# Substitutions in an antibody Fv directed at a transthyretin-like family protein

The target is a transthyretin-like family protein from Spiruromorpha: MRKQSFEIHGQFMCGEKPLHRAAIELWDDERSLLKSIIYILMQRRGPNDAYLARTNTNEYGEFTINATYQSETKVNPYIYVYHRCDADELPISKSRPKFKLWRTFVVKIPEKYVYDGDQALQQFDLGVYNLQFQFAVNFFFLSNNVKLI

The starting Fv has a heavy chain (HC) and a light chain (LC), each numbered sequentially: VH: DVQLQESGPSLVKPSQTLSLTCSVTGDSITSDSWSWIRKFPGNRLEYMGYVFTEERTHYNPSLKSRISITRDTSKNQYYLDLNSVTTEDTATYYCANLDKGYWGQGTLVTVSA VL: DIVLTQSPATLSVTPGNSVSLSCRASQSIDEYLHWYQQKSHESPRLLIKYADELESGIPSRFRGRGRGTRFRLSINSVETEDFGMYFCQQAYGLTRTFGGGTKLEIK

Co-folded model of the target and the binder:
């Protein structure tokens, strides 16, 4: 069993406005390489992936998330992001009107930012992203939780 | 229990650099954004900027040519440097975490010849 | 910059009476308006976040309301410890701005 650590920083915007209360989940992809590629291309969590940590963006749209995790092999971390940038235009369920659609996407963490031991020696800085961007195929999550903290 | 404490000179001459330190106890500065705010005579508050990481800072546009906010995570401290001060920079300076509502006690800095 | 205009500049009140302080924003800031109290020689104390969310440890006689451009802080049955300065602060953009303050003083 290898103890491995990693830390990610980033900032999300919606246009020029900081994107407050976007949700970020940190997961380990415990699948084979081929299955990992398929789920990443589909912008989805795998059904057996390990949940590691969660945070939200602050009033500046910033977040920090980290974990130390033990596995027999090198971990393959990714973040799963939920947000409501430009989401008010999305349809509302008639049967569950308190639930709203959240836009979602997945970002793989580069292997070089995964470190042996209790401490990440270098953090992965995701940078600044304007989450108004669109994928060719978009994914959504239905939730009634307007504030995820 | 989280505490912020400002330290530095109380008197600075015009054209010099004003340098202040904020010491943070009870929380790590690596996981959040940490700000400097100043209060002028007459009770006007001005946001100066914040530091999130060494490469991710934000400065009030009114100060951007003169201000630098940095941090030292090993000491759990962050710093204000304000260049080329004038008497109009005389104010009480606060370090703060605006998102969590933590403020230091404030330190009066007077700029005079 | 988003300008916050507080009124009145000074409000005189007899303890036991209720008051309402106003903060107006130059553009819509949704709910991203916070209220602070500052007494002489003290640092600001956060009272309310997001227009109406009372911070832990703040007495229930304080109440915030508003959204968009118009916000109010109400103090029901003012107590002697409530006198001092009150500031609003917007958290809508990256550059925070503060109102000019309202001084609450004993009548």

All structures and binding outcomes here are predictions from modeled complexes, not measurements.

Step 1. The complex bearing HC S31A and LC L94Y is likely far looser than that of the reference, the best design so far and here the starting Fv. HC Ser31 only grazes target Thr64, whereas LC Leu94 rests against target Pro18 and Tyr60. A bulkier tyrosine may fit poorly there, but the variant cannot be placed reliably and neither substitution is isolated. Both are dropped.

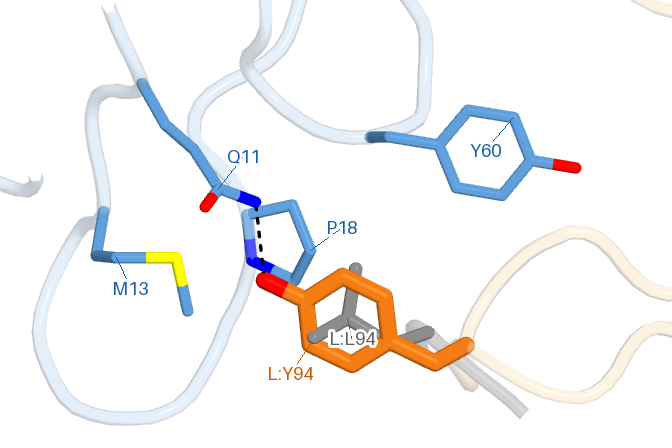
LC L94Y is shown with target Gln11, Met13, Pro18 and Tyr60, with the old side chain gray, the new one orange and target residues blue. Here and below, any dashes link polar atoms that lie close in one sampled model; a bond that most other predictions lack is treated as absent in the text.

Step 2. HC F52V is expected to lower affinity and is not kept. HC Phe52 lies against the target strand residues Glu62 and Phe63. The variant's contacts are uncertain, but valine is probably too short to cover the same surface as the ring.

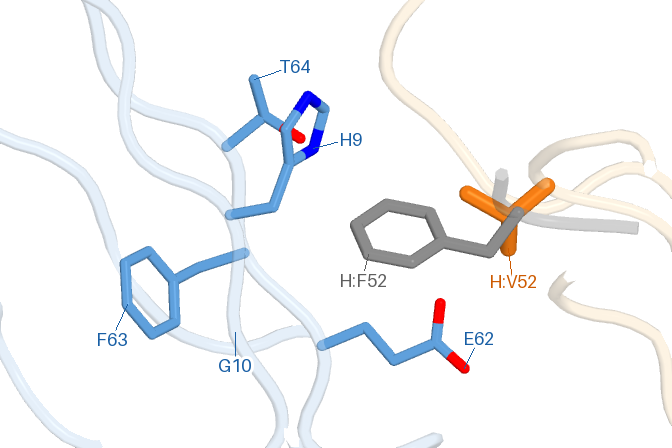
HC F52V is shown with target His9, Glu62, Phe63 and Thr64.

Step 3. Introducing HC S35W and HC D99Y gives much looser predicted binding. HC Ser35 sits just within reach of target Tyr60, and HC Asp99 contacts target Glu59 despite their like charges. No dependable binding geometry emerges. Crowding by the aromatic side chains may outweigh any relief from repulsion, and the reference stands.

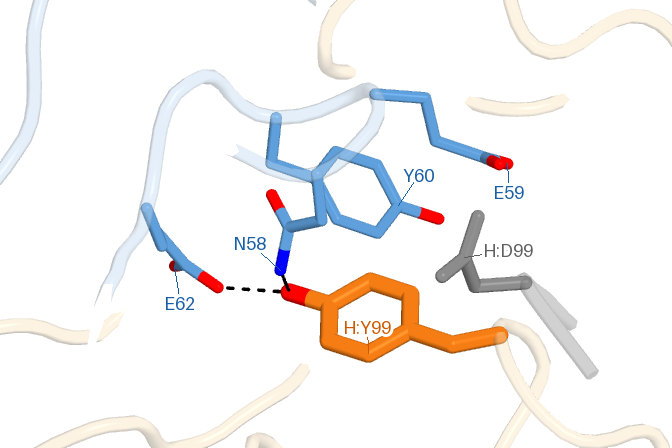
HC D99Y is shown with target Asn58, Glu59, Tyr60 and Glu62.

Step 4. With HC S33N and LC Y50T, the interface is likely far worse than that of the reference. HC Ser33 contacts target Tyr60 and hydrogen-bonds to target Glu62, while LC Tyr50 packs against and hydrogen-bonds to target His20 and Glu59. Threonine probably lacks the reach of tyrosine, although the uncertain model cannot show which substitution costs more. Neither is retained.

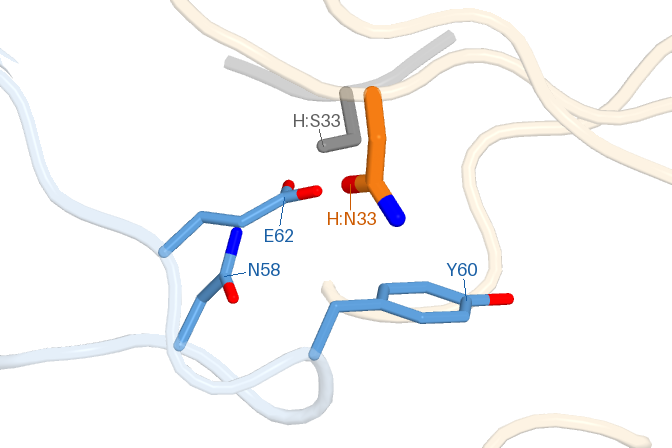
HC S33N is shown with target Asn58, Tyr60 and Glu62.

Step 5. For HC D99N, essentially no change in binding is predicted. The amide removes the negative charge beside target Glu59 and contacts target Asn58 and Tyr60 instead. HC Asp32 gains a hydrogen bond to target Asn58, while HC Arg56 loses contact with target Val128. Relieving this repulsion appears insufficient by itself, and the reference is unchanged.

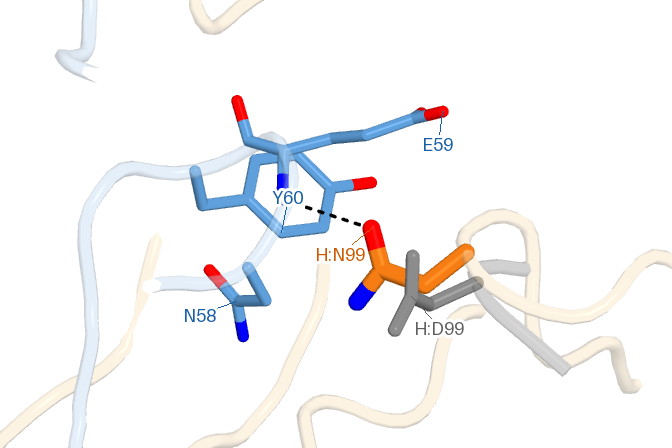
HC D99N is shown with target Asn58, Glu59 and Tyr60.

Step 6. The complex bearing HC Y50T, LC Y32V and LC R96H is likely looser than the reference complex. HC Tyr50 contacts target Tyr60 and hydrogen-bonds to target Glu62. LC Tyr32 contacts target Lys17 and hydrogen-bonds to target His20, and LC Arg96 forms a salt bridge with target Glu59. The shorter replacements presumably cannot maintain these polar interactions, though their positions are unresolved. All are discarded.

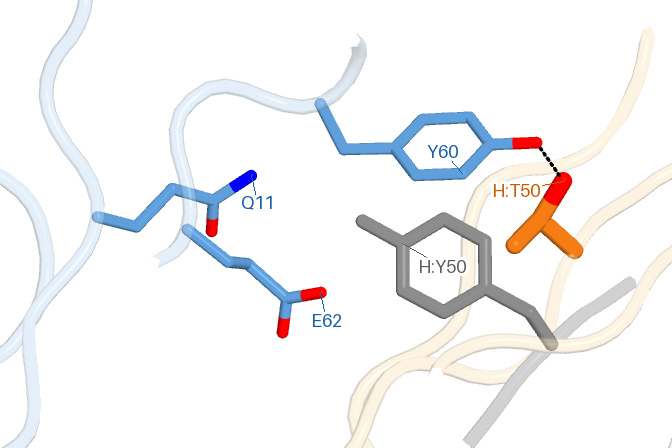
HC Y50T is shown with target Gln11, Tyr60 and Glu62.

Step 7. HC Y50D, HC T53P and HC E55I together are expected to lower affinity sharply and are not kept. Isoleucine removes a like charge near target Asp125, but aspartate puts one where HC Tyr50 bonds to target Glu62. Proline may also distort the loop where HC Thr53 meets target His9. Without a reliable model of the variant, these effects remain conjectural.

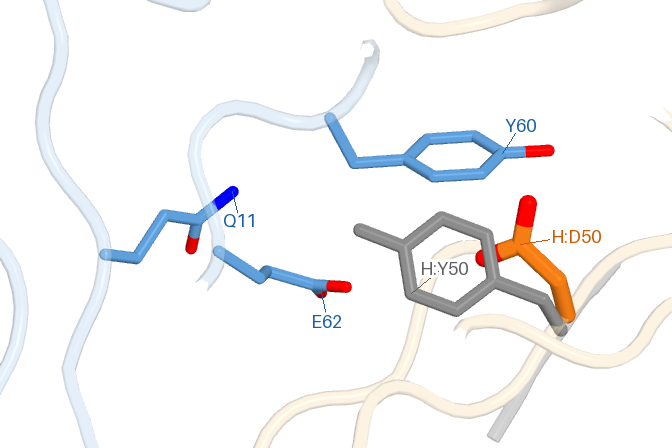
HC Y50D, overlaid on the earlier design's pose, is shown with target Gln11, Tyr60 and Glu62.

Step 8. Introducing HC Y50F alone gives much looser predicted binding. Phenylalanine retains the ring that lies against target Tyr60 and Glu62 and lacks only the hydroxyl, yet the variant has no well-defined placement. This suggests that the hydrogen bond from HC Tyr50 to target Glu62 is important, and the tyrosine stays.

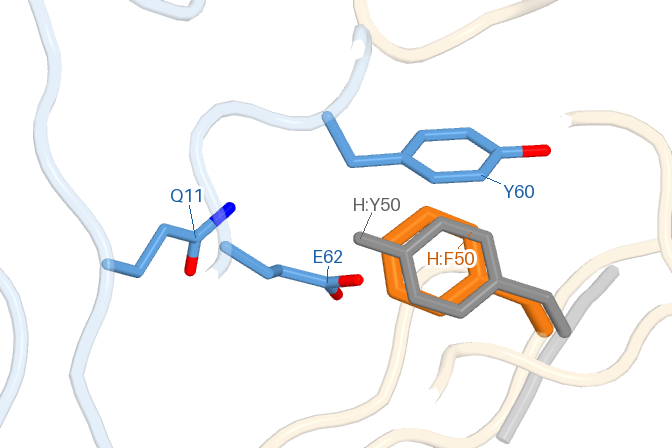
HC Y50F is shown with target Gln11, Tyr60 and Glu62.

Step 9. With HC D32S, HC F52L and LC Y50F, the interface is likely far worse. HC Asp32 has only marginal contact with target Asn58. The other substitutions remove the ring against target Glu62 and Phe63 and the hydroxyl that bonds to target His20 and Glu59. Either loss could matter, but the new contacts cannot be assigned. The reference stands.

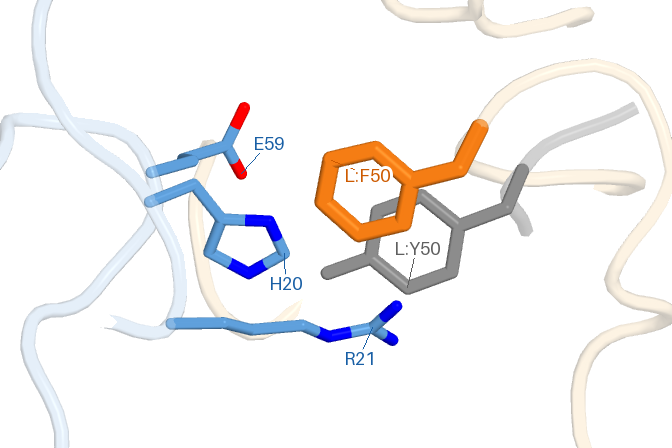
LC Y50F is shown with target His20, Arg21 and Glu59.

Step 10. For HC S35Y, HC F52I and LC R96F, the predicted change in binding is a large decrease. The set adds bulk near target Tyr60, removes the ring against target Phe63, and eliminates a positive charge paired with target Glu59. Each is a plausible cause that the poorly defined complex cannot confirm. None is carried forward.

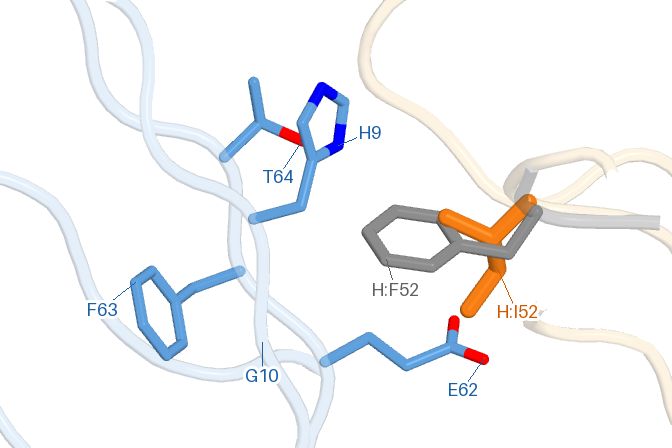
HC F52I, overlaid on the earlier design's pose, is shown with target His9, Glu62, Phe63 and Thr64.

Step 11. The complex bearing HC S35K is likely far looser than the reference complex. HC Ser35 scarcely reaches target Tyr60, so lost contact is an unlikely explanation. Lysine cannot be positioned with confidence, but the result, like those involving tryptophan and tyrosine here, suggests limited room. The substitution is dropped.

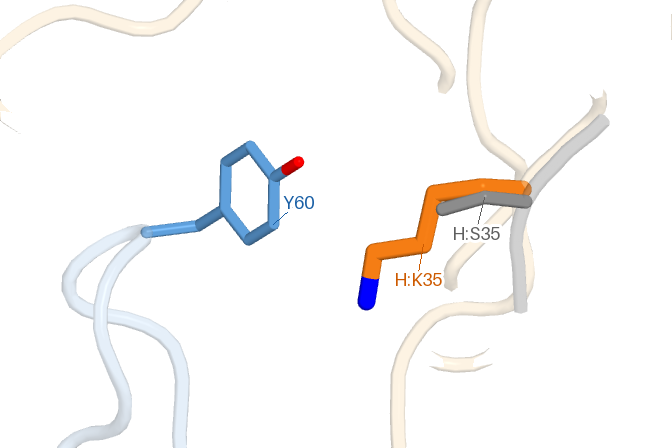
HC S35K is shown with target Tyr60.

Step 12. HC F52I with LC Y50F is expected to lower affinity greatly and is not retained. As in step 9, the binder gives up the ring against target Glu62 and Phe63 and the hydroxyl directed at target His20 and Glu59, and its placement becomes uncertain. HC Asp32 is untouched this time, so changing these two aromatic residues appears sufficient for a large loss.

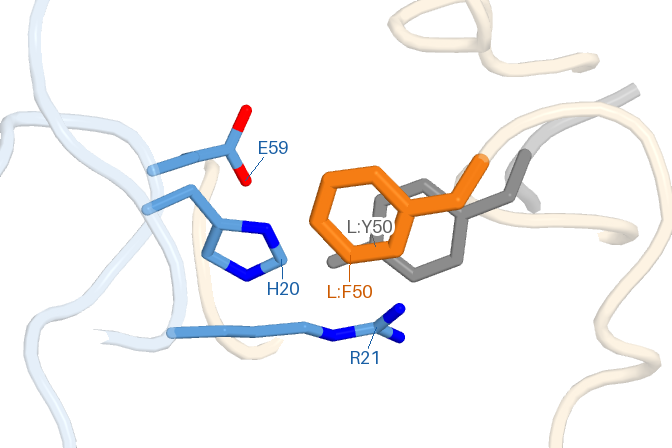
LC Y50F is shown with target His20, Arg21 and Glu59.

Step 13. Introducing HC S35D, HC D99N and LC G93R gives tighter predicted binding, and this variant becomes the reference. HC Asp35 hydrogen-bonds to target Tyr60, which serine hardly reaches. HC Asn99 contacts target Asn58 and Glu59 without charge repulsion. LC Arg93 forms a salt bridge with target Glu16, whereas glycine only brushes target Pro18. HC Asp32 and HC Ser33 gain hydrogen bonds to target Asn58, as does HC Tyr47 to target Tyr60. In exchange, HC Ser33 loses its bond to target Glu62, and HC Arg56 leaves target Gly127 and Val128. Because HC D99N alone makes little difference, the gain probably requires at least one of the other substitutions.

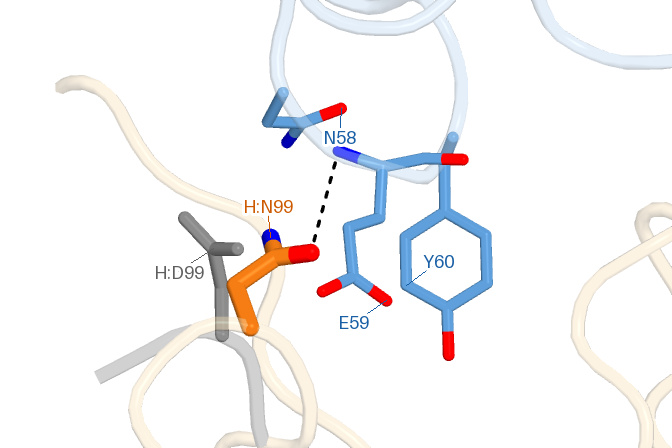
HC D99N is shown with target Asn58, Glu59 and Tyr60.

Step 14. With HC Y50N and HC L98W, the interface is likely worse than that of the new reference. There HC Tyr50 hydrogen-bonds to target Gln11 and Glu62 and lies against target Tyr60, whereas asparagine keeps only glancing contact. HC Trp98 adds a hydrogen bond to target Glu59, which leucine merely skims, but HC Phe52 shifts its contacts from target Phe63 and Thr64 to His9. The gains seem not to offset the losses, and both substitutions are dropped.

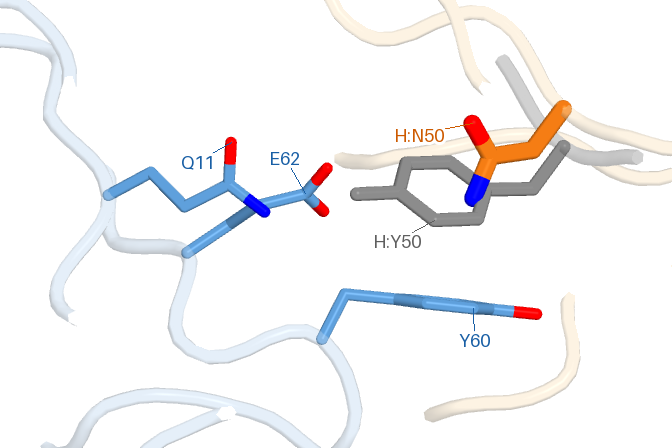
HC Y50N is shown with target Gln11, Tyr60 and Glu62.

Step 15. For LC Y92D, the predicted change in binding is an increase, and the substitution joins the reference. LC Tyr92 simply rests against target Lys17. Aspartate keeps that contact and adds a salt bridge, which plausibly explains the gain. Elsewhere, HC Ser33 regains its hydrogen bond to target Glu62, while HC Arg56 loses a salt bridge to the same residue.

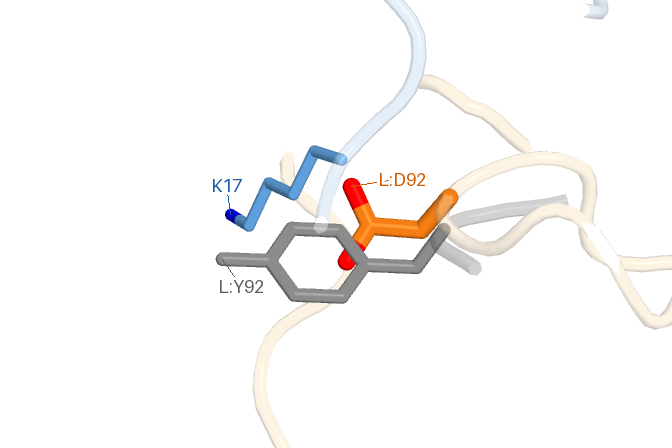
LC Y92D is shown with target Lys17.

Step 16. HC S31T with HC R56S is expected to raise affinity, and both are kept. Neither serine nor threonine at HC position 31 contacts the target consistently. HC Ser56 gives up the arginine's salt bridge to target Asp125 and contact with target Gly127. It hydrogen-bonds instead to target Glu62, whose bond to HC Ser33 is lost. A small donor may suit this site better, but the contacts do not clearly explain the gain and neither substitution is tested alone.

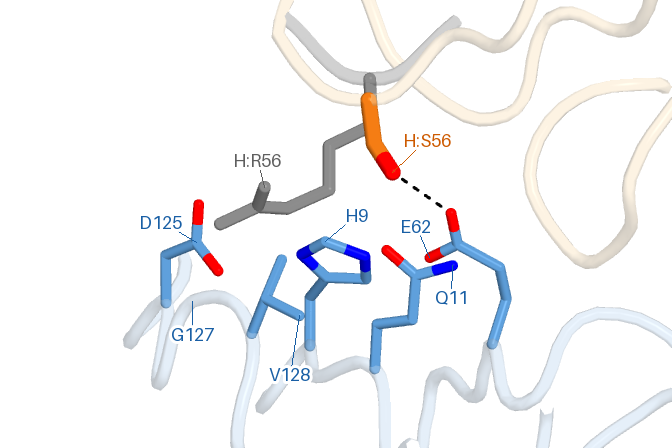
HC R56S is shown with target Glu62, Asp125, Gly127 and Val128.

The best design overall carries HC S31T, S35D, R56S and D99N with LC Y92D and G93R. Its interface is modeled with confidence, and it is predicted to bind far better than the starting Fv.

Its sequence is: VH: DVQLQESGPSLVKPSQTLSLTCSVTGDSITTDSWDWIRKFPGNRLEYMGYVFTEESTHYNPSLKSRISITRDTSKNQYYLDLNSVTTEDTATYYCANLNKGYWGQGTLVTVSA VL: DIVLTQSPATLSVTPGNSVSLSCRASQSIDEYLHWYQQKSHESPRLLIKYADELESGIPSRFRGRGRGTRFRLSINSVETEDFGMYFCQQADRLTRTFGGGTKLEIK

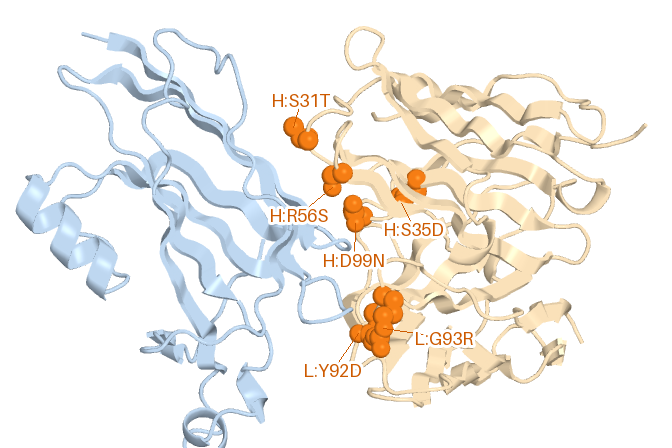
The whole final complex is shown with the target pale blue, the binder pale orange and the side chains that differ from the start as orange spheres.

The predictions favor a binder that surrounds target Asn58, Glu59, Tyr60 and Glu62 with hydrogen-bonding and aromatic side chains. Single substitutions support tyrosine at HC 50, with its hydroxyl directed at target Gln11 and Glu62, and phenylalanine at HC 52, against target His9 and Glu62 to Thr64. Compact polar residues are favored in combination: HC Asp35 at target Tyr60, HC Asn99 beside target Glu59, and HC Ser56 at target Glu62. In the final model, LC Lys49 and LC Arg96 balance the charge of target Glu59, and LC His34 hydrogen-bonds to it.

Along target Glu16 to Arg21, the predictions favor acidic partners for the basic residues. LC Asp92 has the most direct support and joins LC Asp30 at target Lys17, while LC Glu53 pairs with target Arg21. LC Tyr50 at target His20 and LC Leu94 at target Pro18 appear worth keeping, though they are changed only alongside other residues. The value of LC Arg93 is less certain, since it ends up near the like charge of target Lys17 and without its salt bridge to target Glu16. The predictions disfavor long or bulky side chains at HC 35, aliphatic replacements for HC Phe52, and every tested replacement of HC Tyr50, even phenylalanine.